# Minibinder mutations against an Adelges cooleyi ankyrin repeat protein

The target was ankyrin repeat and SOCS box protein 12-like isoform X3 from Adelges cooleyi, possibly a single domain of it.

Target sequence: MLCNYAEQLEDSICGMSSEVEEICAAASSNGHLECLKYLHENGCPWNETTTLNAVSYGHLECLRYAIQNGCPYDTEKVEIALFEMYAEKK

Starting minibinder: NNNDGRPLSKAEVAELKVIVEILKLILTDLLEEIAAQGNEGKPSKKQERILKRMAIMDSMIGEDAKKHPEIKKKVDALKARIYKKLQ

Backbone model:
């Protein structure tokens, strides 16, 4: 799993893929916190999809990490998803 | 340790602690975003945005936070910091 993300990042850096931001988004949607950390630490860019995927799939530690480290996010979208998740569990 | 039979499990309390941490990060970012806009926005508009977010937080988690002193302490500290910034 981690090797696959690392390979995707290397391919994107070398110009093999034009959608490098999807790599972080995929790690986030699957709840792979250590992979998300690795990708970010090695220069993988991220966007609002990374943060939205984290909260939408219920991966709070990925969400916290992403926000804490400056990943872009829409405040209202994330807040809505966060509270929907919380209310559903009650 | 809660011994009164309240509905939140230990796992739910741990999750709520993470949720409060995330809300703290979000509200801090919003305060910084509003401050970065300079004087283009009216002060009452900036306050309205923040107060709306705080009201939503209270609506969604306030009752559960009251039942758990550690969470209530975190929420109260967050509120106090935000109100100080709005003065």
């Amino acid at each position: 799993m981690l090797c696959n993300y690392a390979e995707q990042l290397e391919d994107s850096i070398c110009g093999m893929s034009s959608e490098v931001e999807e790599i972080c988004a995929a790690a986030s949607s699957n709840g792979h916190l250590e992979c998300l950390k690795y990708l970010h630490e090695n220069g993988c860019p991220w966007n609002e999809t990374t943060t939205l995927n984290a909260v939408s799939y219920g991966h709070l530690e990925c969400l916290r990490y992403a926000i804490q480290n400056g990943c872009p996010y829409d405040t209202e979208k994330v807040e809505i998803a966060l509270f929907e998740m919380y209310a559903e569990k009650k | 340790n809660n011994n009164d039979g309240r509905p939140l499990s230990k796992a739910e309390v741990a999750e709520l602690k993470v949720i409060v941490e995330i809300l703290k990060l979000i509200l801090t970012d919003l305060l910084e975003e509003i401050a970065a806009q300079g004087n283009e926005g009216k002060p009452s508009k900036k306050q309205e945005r923040i107060l709306k977010r705080m009201a939503i937080m209270d609506s969604m988690i306030g009752e559960d936070a009251k039942k758990h002193p550690e969470i209530k302490k975190k929420v109260d500290a967050l509120k106090a910091r935000i109100y100080k910034k709005l003065q």

All structures and outcomes here were computed by a prediction model, and none was tested experimentally.

## L16I+I22M+L25W

L16I+I22M+L25W ranked far lower than the starting design. All three positions lay on the binder's first helix, where Leu16 had rested against target Tyr86, Ile22 against Leu60, Leu63 and Arg64, and Leu25 against Ile67 and Gln68. The replacements stayed hydrophobic but changed branching and bulk, which may have spoiled the fit. The mutant could not be placed reliably on the target, so its contacts were unknown.

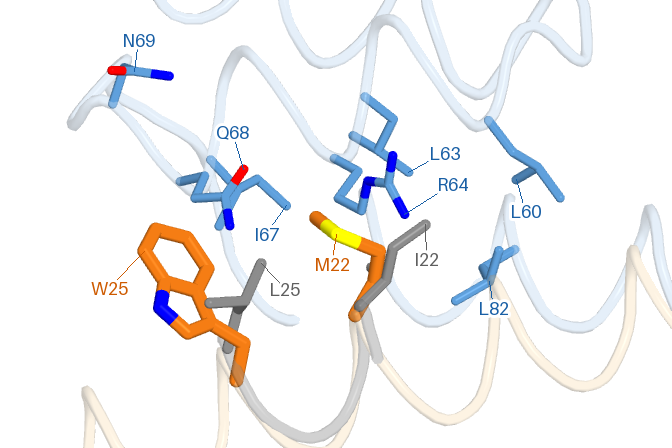
I22M and L25W are overlaid on the earlier pose near target Leu60, Leu63, Arg64, Ile67 and Gln68, with old side chains gray, new ones orange and target residues blue. These views use one predicted model apiece and draw its polar contacts as dashes; a bond that most other predictions lack is treated as absent in the text.

## D4S+D64E+K72V

D4S+D64E+K72V was predicted to be strongly deleterious. Binder positions 4 and 72 made no lasting target contact before or after. On the second helix, binder Asp64 had formed a hydrogen bond with target Tyr86 and a salt bridge with Lys90, and the longer glutamate kept neither. Binder Ile61 also left target Tyr86, while Ile26 gained Thr75, Val78 and Glu79, suggesting that the binder had shifted.

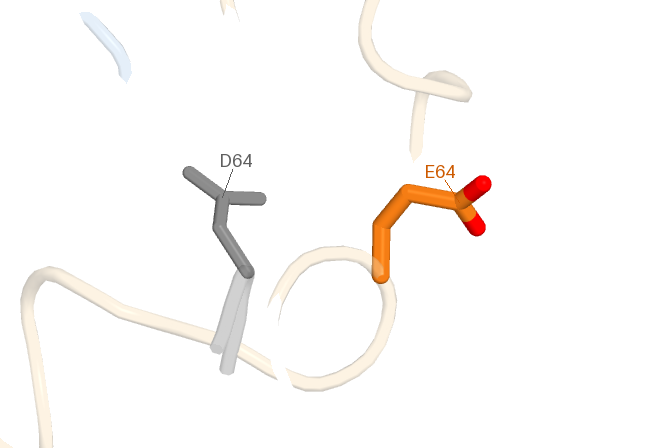
D64E is shown with the old binder overlaid on the new pose and no target residue near enough to draw.

## E15Y+L23H+R53D

E15Y+L23H+R53D was far inferior by the score and gave no dependable pose. Binder Glu15 had paired with target Lys89, and binder Arg53 with target Glu76 and Glu79. Tyrosine removed the first charge and aspartate reversed the second, plausibly repelling the target's glutamates. Histidine also added polarity where binder Leu23 had grazed target Leu82.

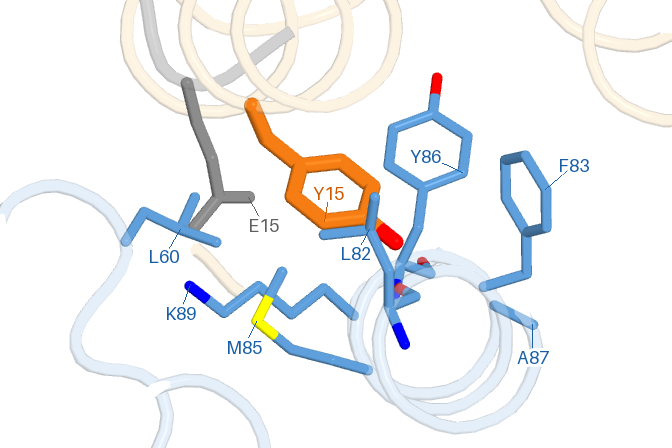
E15Y is overlaid on the earlier pose beside target Leu60, Met85, Tyr86 and Lys89.

## E15D+E21K+M57L

E15D+E21K+M57L ranked higher than the starting design and became the running best. Binder Met57 had lacked a steady contact, whereas Leu57 nestled against target Leu82, Phe83 and Tyr86, a hydrophobic patch well suited to leucine. Binder Asp15 preserved the salt bridge to target Lys89. Binder Lys21 gave up the bridge to target Arg64 and simply lay against it.

Elsewhere, binder Val18, Lys46 and Ile50 gained target Glu61, Glu76 and Thr75, respectively. The packing at Leu57 was a plausible source of the benefit, but no mutant isolated it.

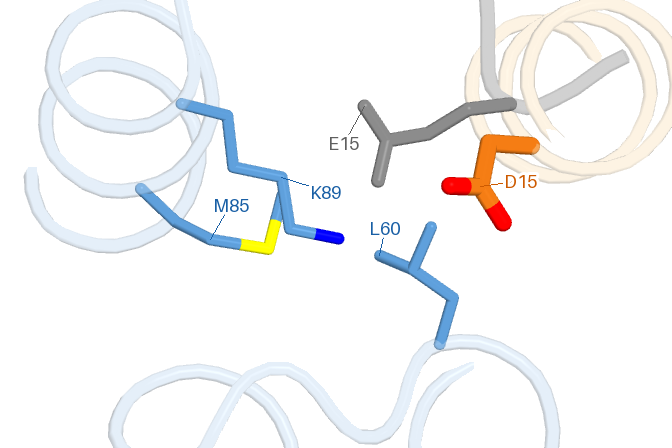
E15D is shown with target Leu60, Met85 and Lys89.

## V18M+D29N+E40G

V18M+D29N+E40G was predicted to bind more tightly than the running best and replaced it, so six mutations were now carried forward. Binder Met18 kept valine's contacts with target Leu60 and Arg64 but not Glu61. Binder Asn29 retained the hydrogen bond to target Tyr73 without aspartate's charge, and loop position 40 stayed clear of the target. Binder Ile19 lost target Tyr86. These contacts did not explain the gain.

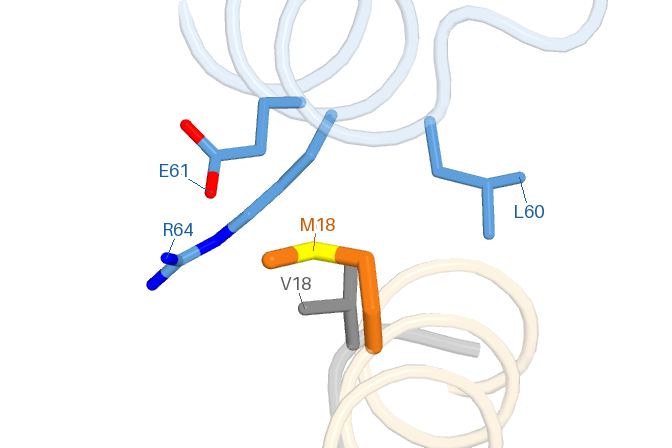
V18M is shown with target Leu60, Glu61 and Arg64.

## L16D+I19K+I22V

L16D+I19K+I22V ranked much lower than the running best. Binder Asp16 only brushed target Tyr86, on which leucine had rested. Binder Lys19 traded target Met85 for Tyr86 and brought a positive charge close to Lys89, while the shorter Val22 no longer reached target Leu60. Charging and trimming this hydrophobic face of the first helix probably weakened its packing.

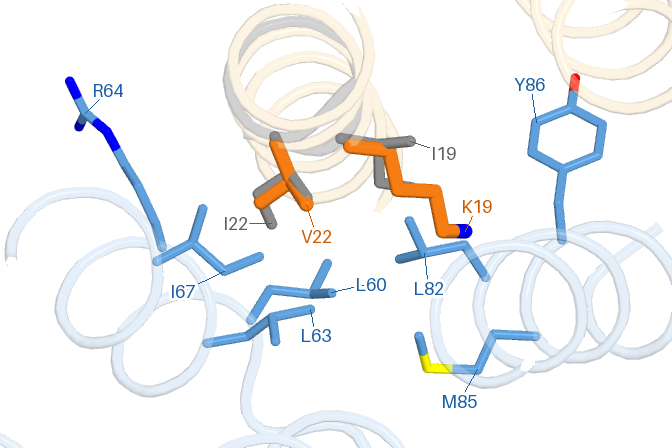
I22V and I19K are shown with target Leu60, Leu63, Arg64, Met85 and Tyr86.

## D15E+M18L+L57F

D15E+M18L+L57F was inferior by the score. Binder Glu15 kept the bridge to target Lys89 and added packing there and on Leu60, and binder Leu18 added target Glu61. Binder Phe57, however, held only Phe83 of the target patch that leucine had covered. Binder Ile56 lost target Phe83, and Asp64 lost its bridge to Lys90. The larger ring may have unseated the second helix, outweighing the new contacts on the first.

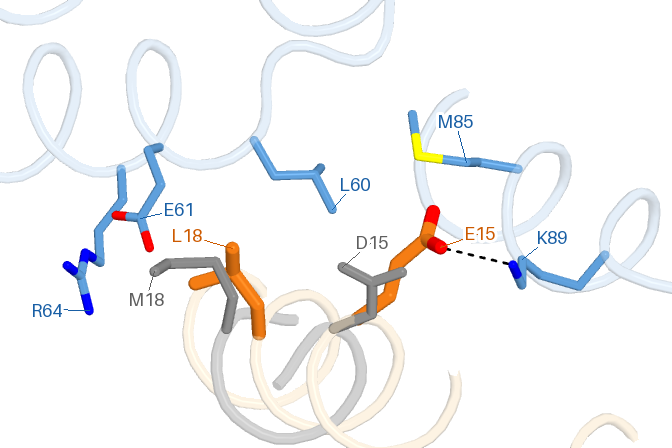
M18L and D15E are shown with target Leu60, Glu61, Arg64, Met85 and Lys89.

## R49K+I50Y+L57F

R49K+I50Y+L57F was predicted to bind much more weakly. Binder Lys49 preserved arginine's salt bridge to target Glu76, but Tyr50 kept only Thr75 and Glu76, losing Glu79. Binder Phe57 again touched target Phe83 alone, and binder Lys46 and Ile56 lost Glu76 and Phe83, respectively. Aromatic rings seemed to fit this face of the second helix less well than the aliphatic side chains had.

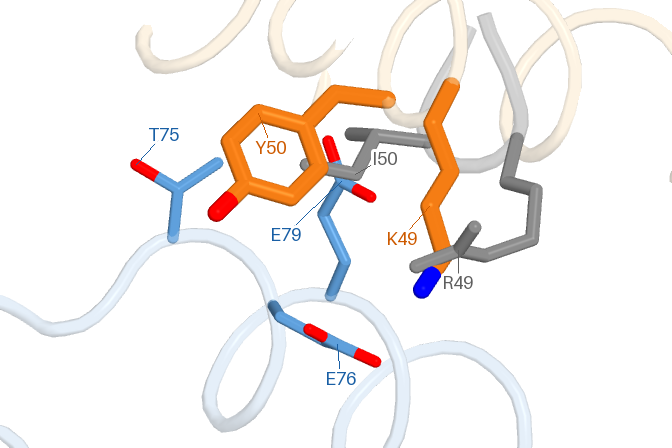
I50Y and R49K are shown with target Thr75, Glu76 and Glu79.

## L23M+R53K+M54Y

L23M+R53K+M54Y ranked far below the running best. Binder Met23 made fuller contact with target Leu82, and Tyr54 added a backbone hydrogen bond to its packing on target Glu79. Binder Lys53 still lay against Glu79 but lost arginine's salt bridge to it and the contact with target Phe83. Positive charge alone may not have sufficed here, since arginine also offers a longer reach and a broad, flat tip.

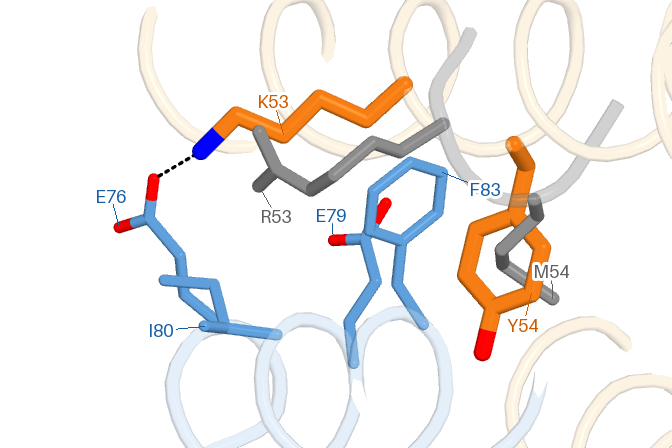
R53K and M54Y are shown with target Glu76, Glu79, Ile80 and Phe83.

## V13D+L25V+M60E

The prediction for V13D+L25V+M60E was strongly deleterious. Binder position 13 remained off the interface. Binder Val25 scarcely reached target Ile67 and Gln68, both of which leucine had covered. Binder Glu60 abandoned methionine's packing on target Phe83 and Tyr86 and merely skimmed Lys90, while binder Asp64 lost its bridge to that lysine. Thinner hydrophobic contact on both helices was a likely cause.

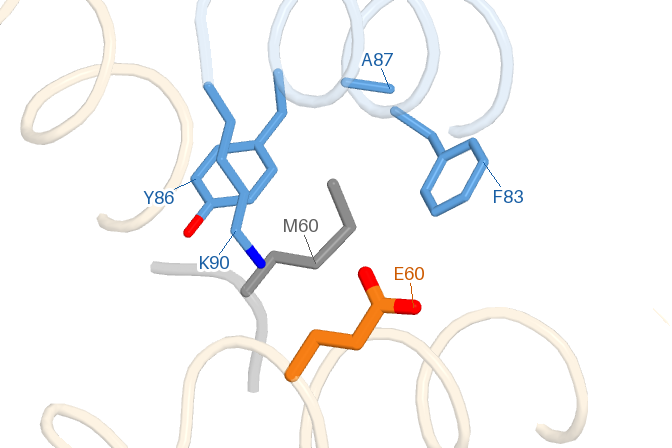
M60E is shown with target Phe83, Tyr86, Ala87 and Lys90.

## K21A+Q47E+L57F

By the score, K21A+Q47E+L57F was greatly inferior. Alanine removed the like-charge pairing of binder Lys21 with target Arg64, and binder position 47 had no steady contact either way. Binder Phe57 lost the entire target patch of Leu82, Phe83 and Tyr86, while binder Lys46 and Ile50 came away from the Thr75 and Glu76 region. Every mutant carrying L57F ranked lower, suggesting a site too tight for the ring, although other mutations always accompanied it.

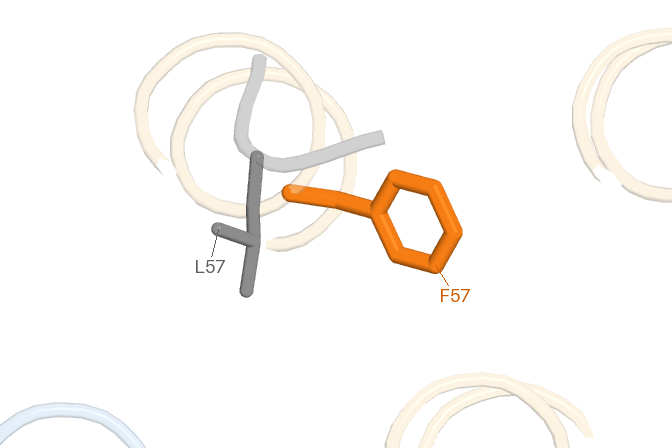
L57F is shown with the old binder overlaid on the new pose and no target residue within drawing range.

## R49Y+I50Y+M60L

R49Y+I50Y+M60L ranked much lower, and its placement on the target was uncertain. Tyrosine could not replace the salt bridge from binder Arg49 to target Glu76. A second tyrosine added bulk where binder Ile50 had met target Thr75, Glu76 and Glu79, and leucine shortened binder Met60, which had lain on target Phe83 and Tyr86. Any of these could have contributed.

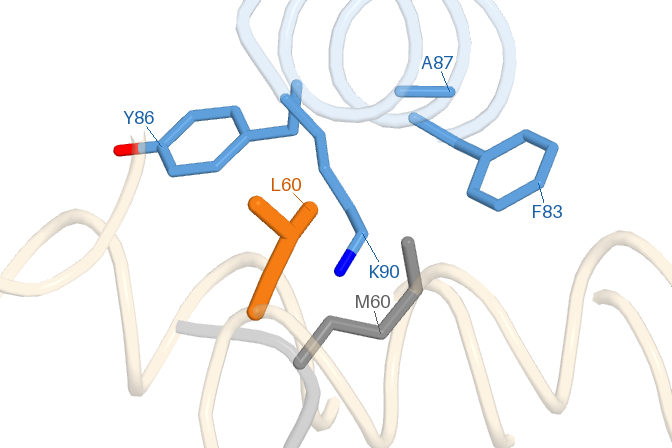
M60L is shown with target Phe83, Tyr86, Ala87 and Lys90.

## M18S+R53Y+I61Y

M18S+R53Y+I61Y was predicted to be highly deleterious and yielded no trustworthy pose. Serine removed most of the side chain with which binder Met18 had covered target Leu60 and Arg64. Binder Tyr53 lacked the charge to pair with target Glu79, and Tyr61 may have crowded target Tyr86, where isoleucine had fitted. The result was consistent with a preference for arginine at binder position 53.

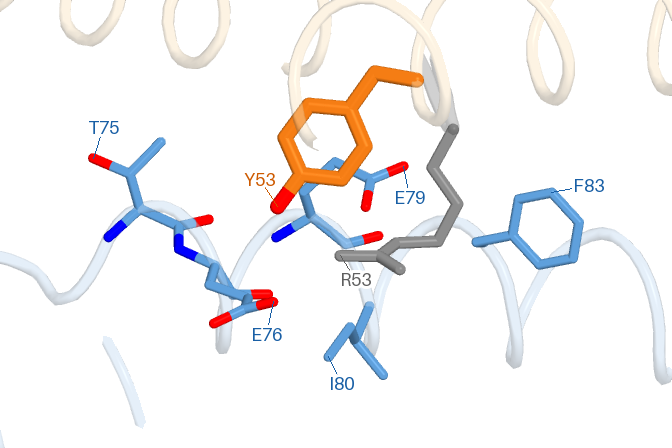
R53Y is overlaid on the earlier pose near target Glu76, Glu79, Ile80 and Phe83.

## M18E+I22V+I50L

Much weaker binding was predicted for M18E+I22V+I50L. Binder Glu18 stayed on target Leu60 and formed a salt bridge with Arg64, but Val22 again fell short of Leu60. Binder Leu50 lost all of isoleucine's contacts with target Thr75, Glu76 and Glu79, and binder Lys46, Met54 and Ile56 lost theirs too. The new bridge apparently could not offset the looser packing.

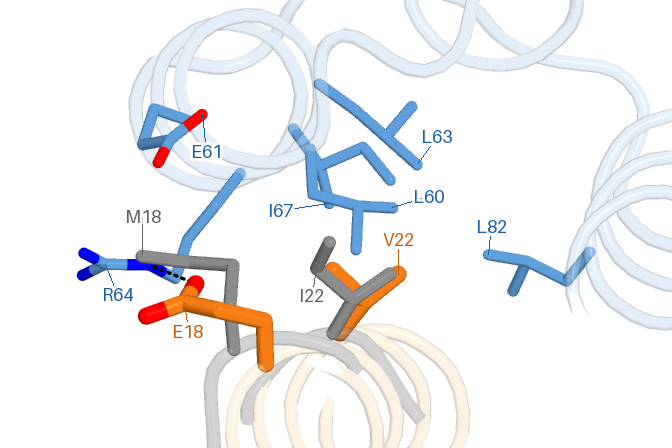
I22V and M18E are shown with target Leu60, Glu61, Leu63, Arg64 and Ile67.

## L25Y+N29M+K46N

L25Y+N29M+K46N ranked far lower than the running best. Binder Tyr25 kept its packing on target Ile67 and Gln68 and added a hydrogen bond to the Ile67 backbone, but neighboring binder Ile26 lost Ile67. Binder Met29 could not maintain asparagine's hydrogen bond to target Tyr73, and Asn46 did not reach target Glu76 as lysine had. These losses may have outweighed the added bond.

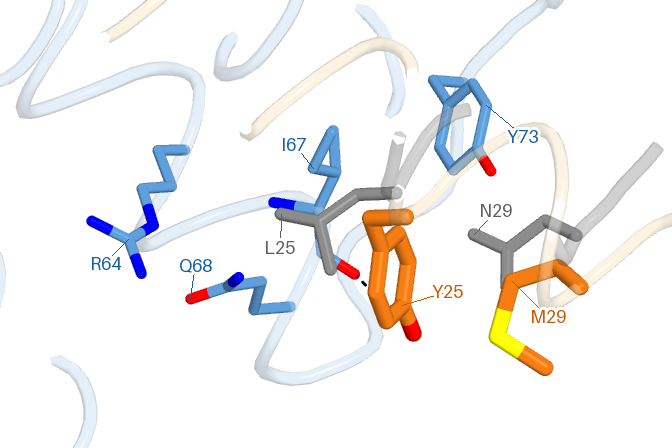
L25Y and N29M are shown with target Arg64, Ile67, Gln68 and Tyr73.

## M18Y+K46H+M54N

M18Y+K46H+M54N was far inferior by the score, with no reliable pose to inspect. In the running best, binder Met18 had lain on target Leu60 and Arg64, Lys46 on Glu76, and Met54 on Glu79. Each long, flexible side chain gave way to a ring or a short amide, which may have been less able to follow the target's surface.

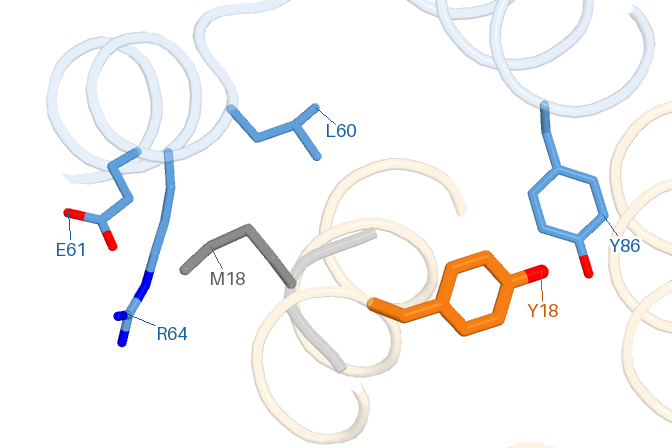
M18Y is overlaid on the earlier pose beside target Leu60, Glu61 and Arg64.

## N29S+K46Q+I50M

N29S+K46Q+I50M was predicted to bind more weakly. Binder Gln46 hydrogen-bonded to target Glu76, Met50 retained isoleucine's contacts with target Thr75, Glu76 and Glu79, and binder Ile19 and Leu23 gained target Leu82. The shorter binder Ser29, however, lost the hydrogen bond to target Tyr73. That loss, or the removal of positive charge beside Glu76, could have accounted for the decline.

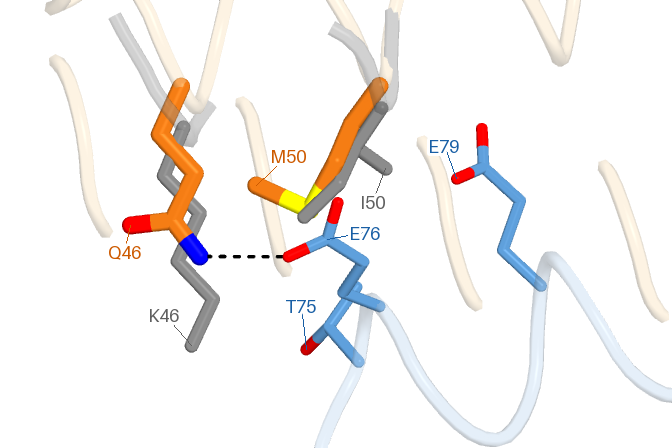
I50M and K46Q are shown with target Thr75, Glu76 and Glu79.

## L16W+I22A+K46N

L16W+I22A+K46N ranked much lower and could not be positioned with confidence. Tryptophan added bulk where binder Leu16 had met target Tyr86, and asparagine shortened binder Lys46 opposite target Glu76. Alanine stripped away most of binder Ile22, probably leaving a gap over target Leu60, Leu63 and Arg64. As with methionine and valine at this position, the accompanying mutations prevented a firm attribution.

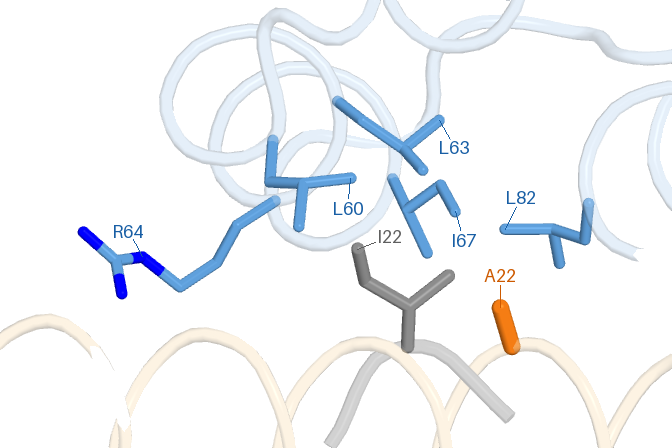
I22A is shown with target Leu60, Leu63, Arg64, Ile67 and Leu82.

## The selected design

The best design overall carried E15D+V18M+E21K+D29N+E40G+M57L. It ranked far higher than the starting design, and its interface was predicted with confidence.

Final sequence: NNNDGRPLSKAEVADLKMIVKILKLILTNLLEEIAAQGNGGKPSKKQERILKRMAILDSMIGEDAKKHPEIKKKVDALKARIYKKLQ

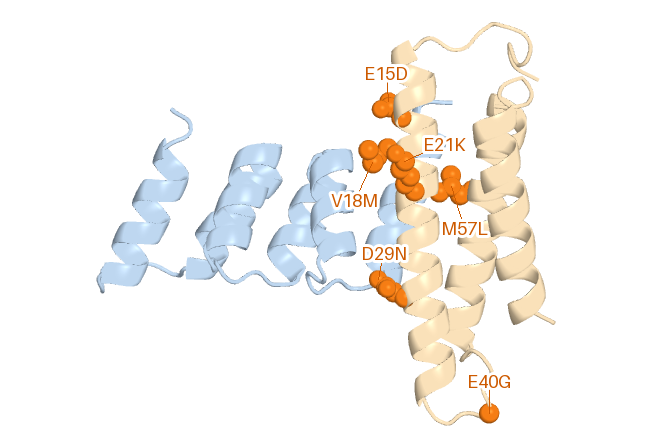
The whole final complex is shown with the target pale blue, the binder pale orange and side chains that differ from the start as orange spheres.

## What the predictions favored

Because mutations always came in groups, these preferences were inferences. On the binder's first helix, the predictions favored medium-sized hydrophobic side chains: Leu16 on target Tyr86, Met18 and Ile22 around Leu60 and Arg64, Ile19 on Leu60 and Met85, and Leu25 and Ile26 around Ile67. On the second helix, they favored binder Leu57 against target Leu82, Phe83 and Tyr86, flanked by binder Ile56, Met60 and Ile61.

The target's acidic Glu76 and Glu79 were best matched by long basic side chains at binder positions 46, 49 and 53, particularly arginine at 53, with Ile50 and Met54 packing alongside. Short polar side chains suited the edges: binder Asp15 for target Lys89, Asp64 for Tyr86 and Lys90, and Asn29 for Tyr73. Binder Lys21 remained near the like-charged target Arg64, with no evidence that it helped.

The predictions argued against new aromatic rings at the interface, especially at binder positions 50 and 57, against shrinking positions 22 and 25, and against charges at 16, 19 and 60. An extra hydrogen bond or salt bridge did not rescue mutants that had lost packing elsewhere.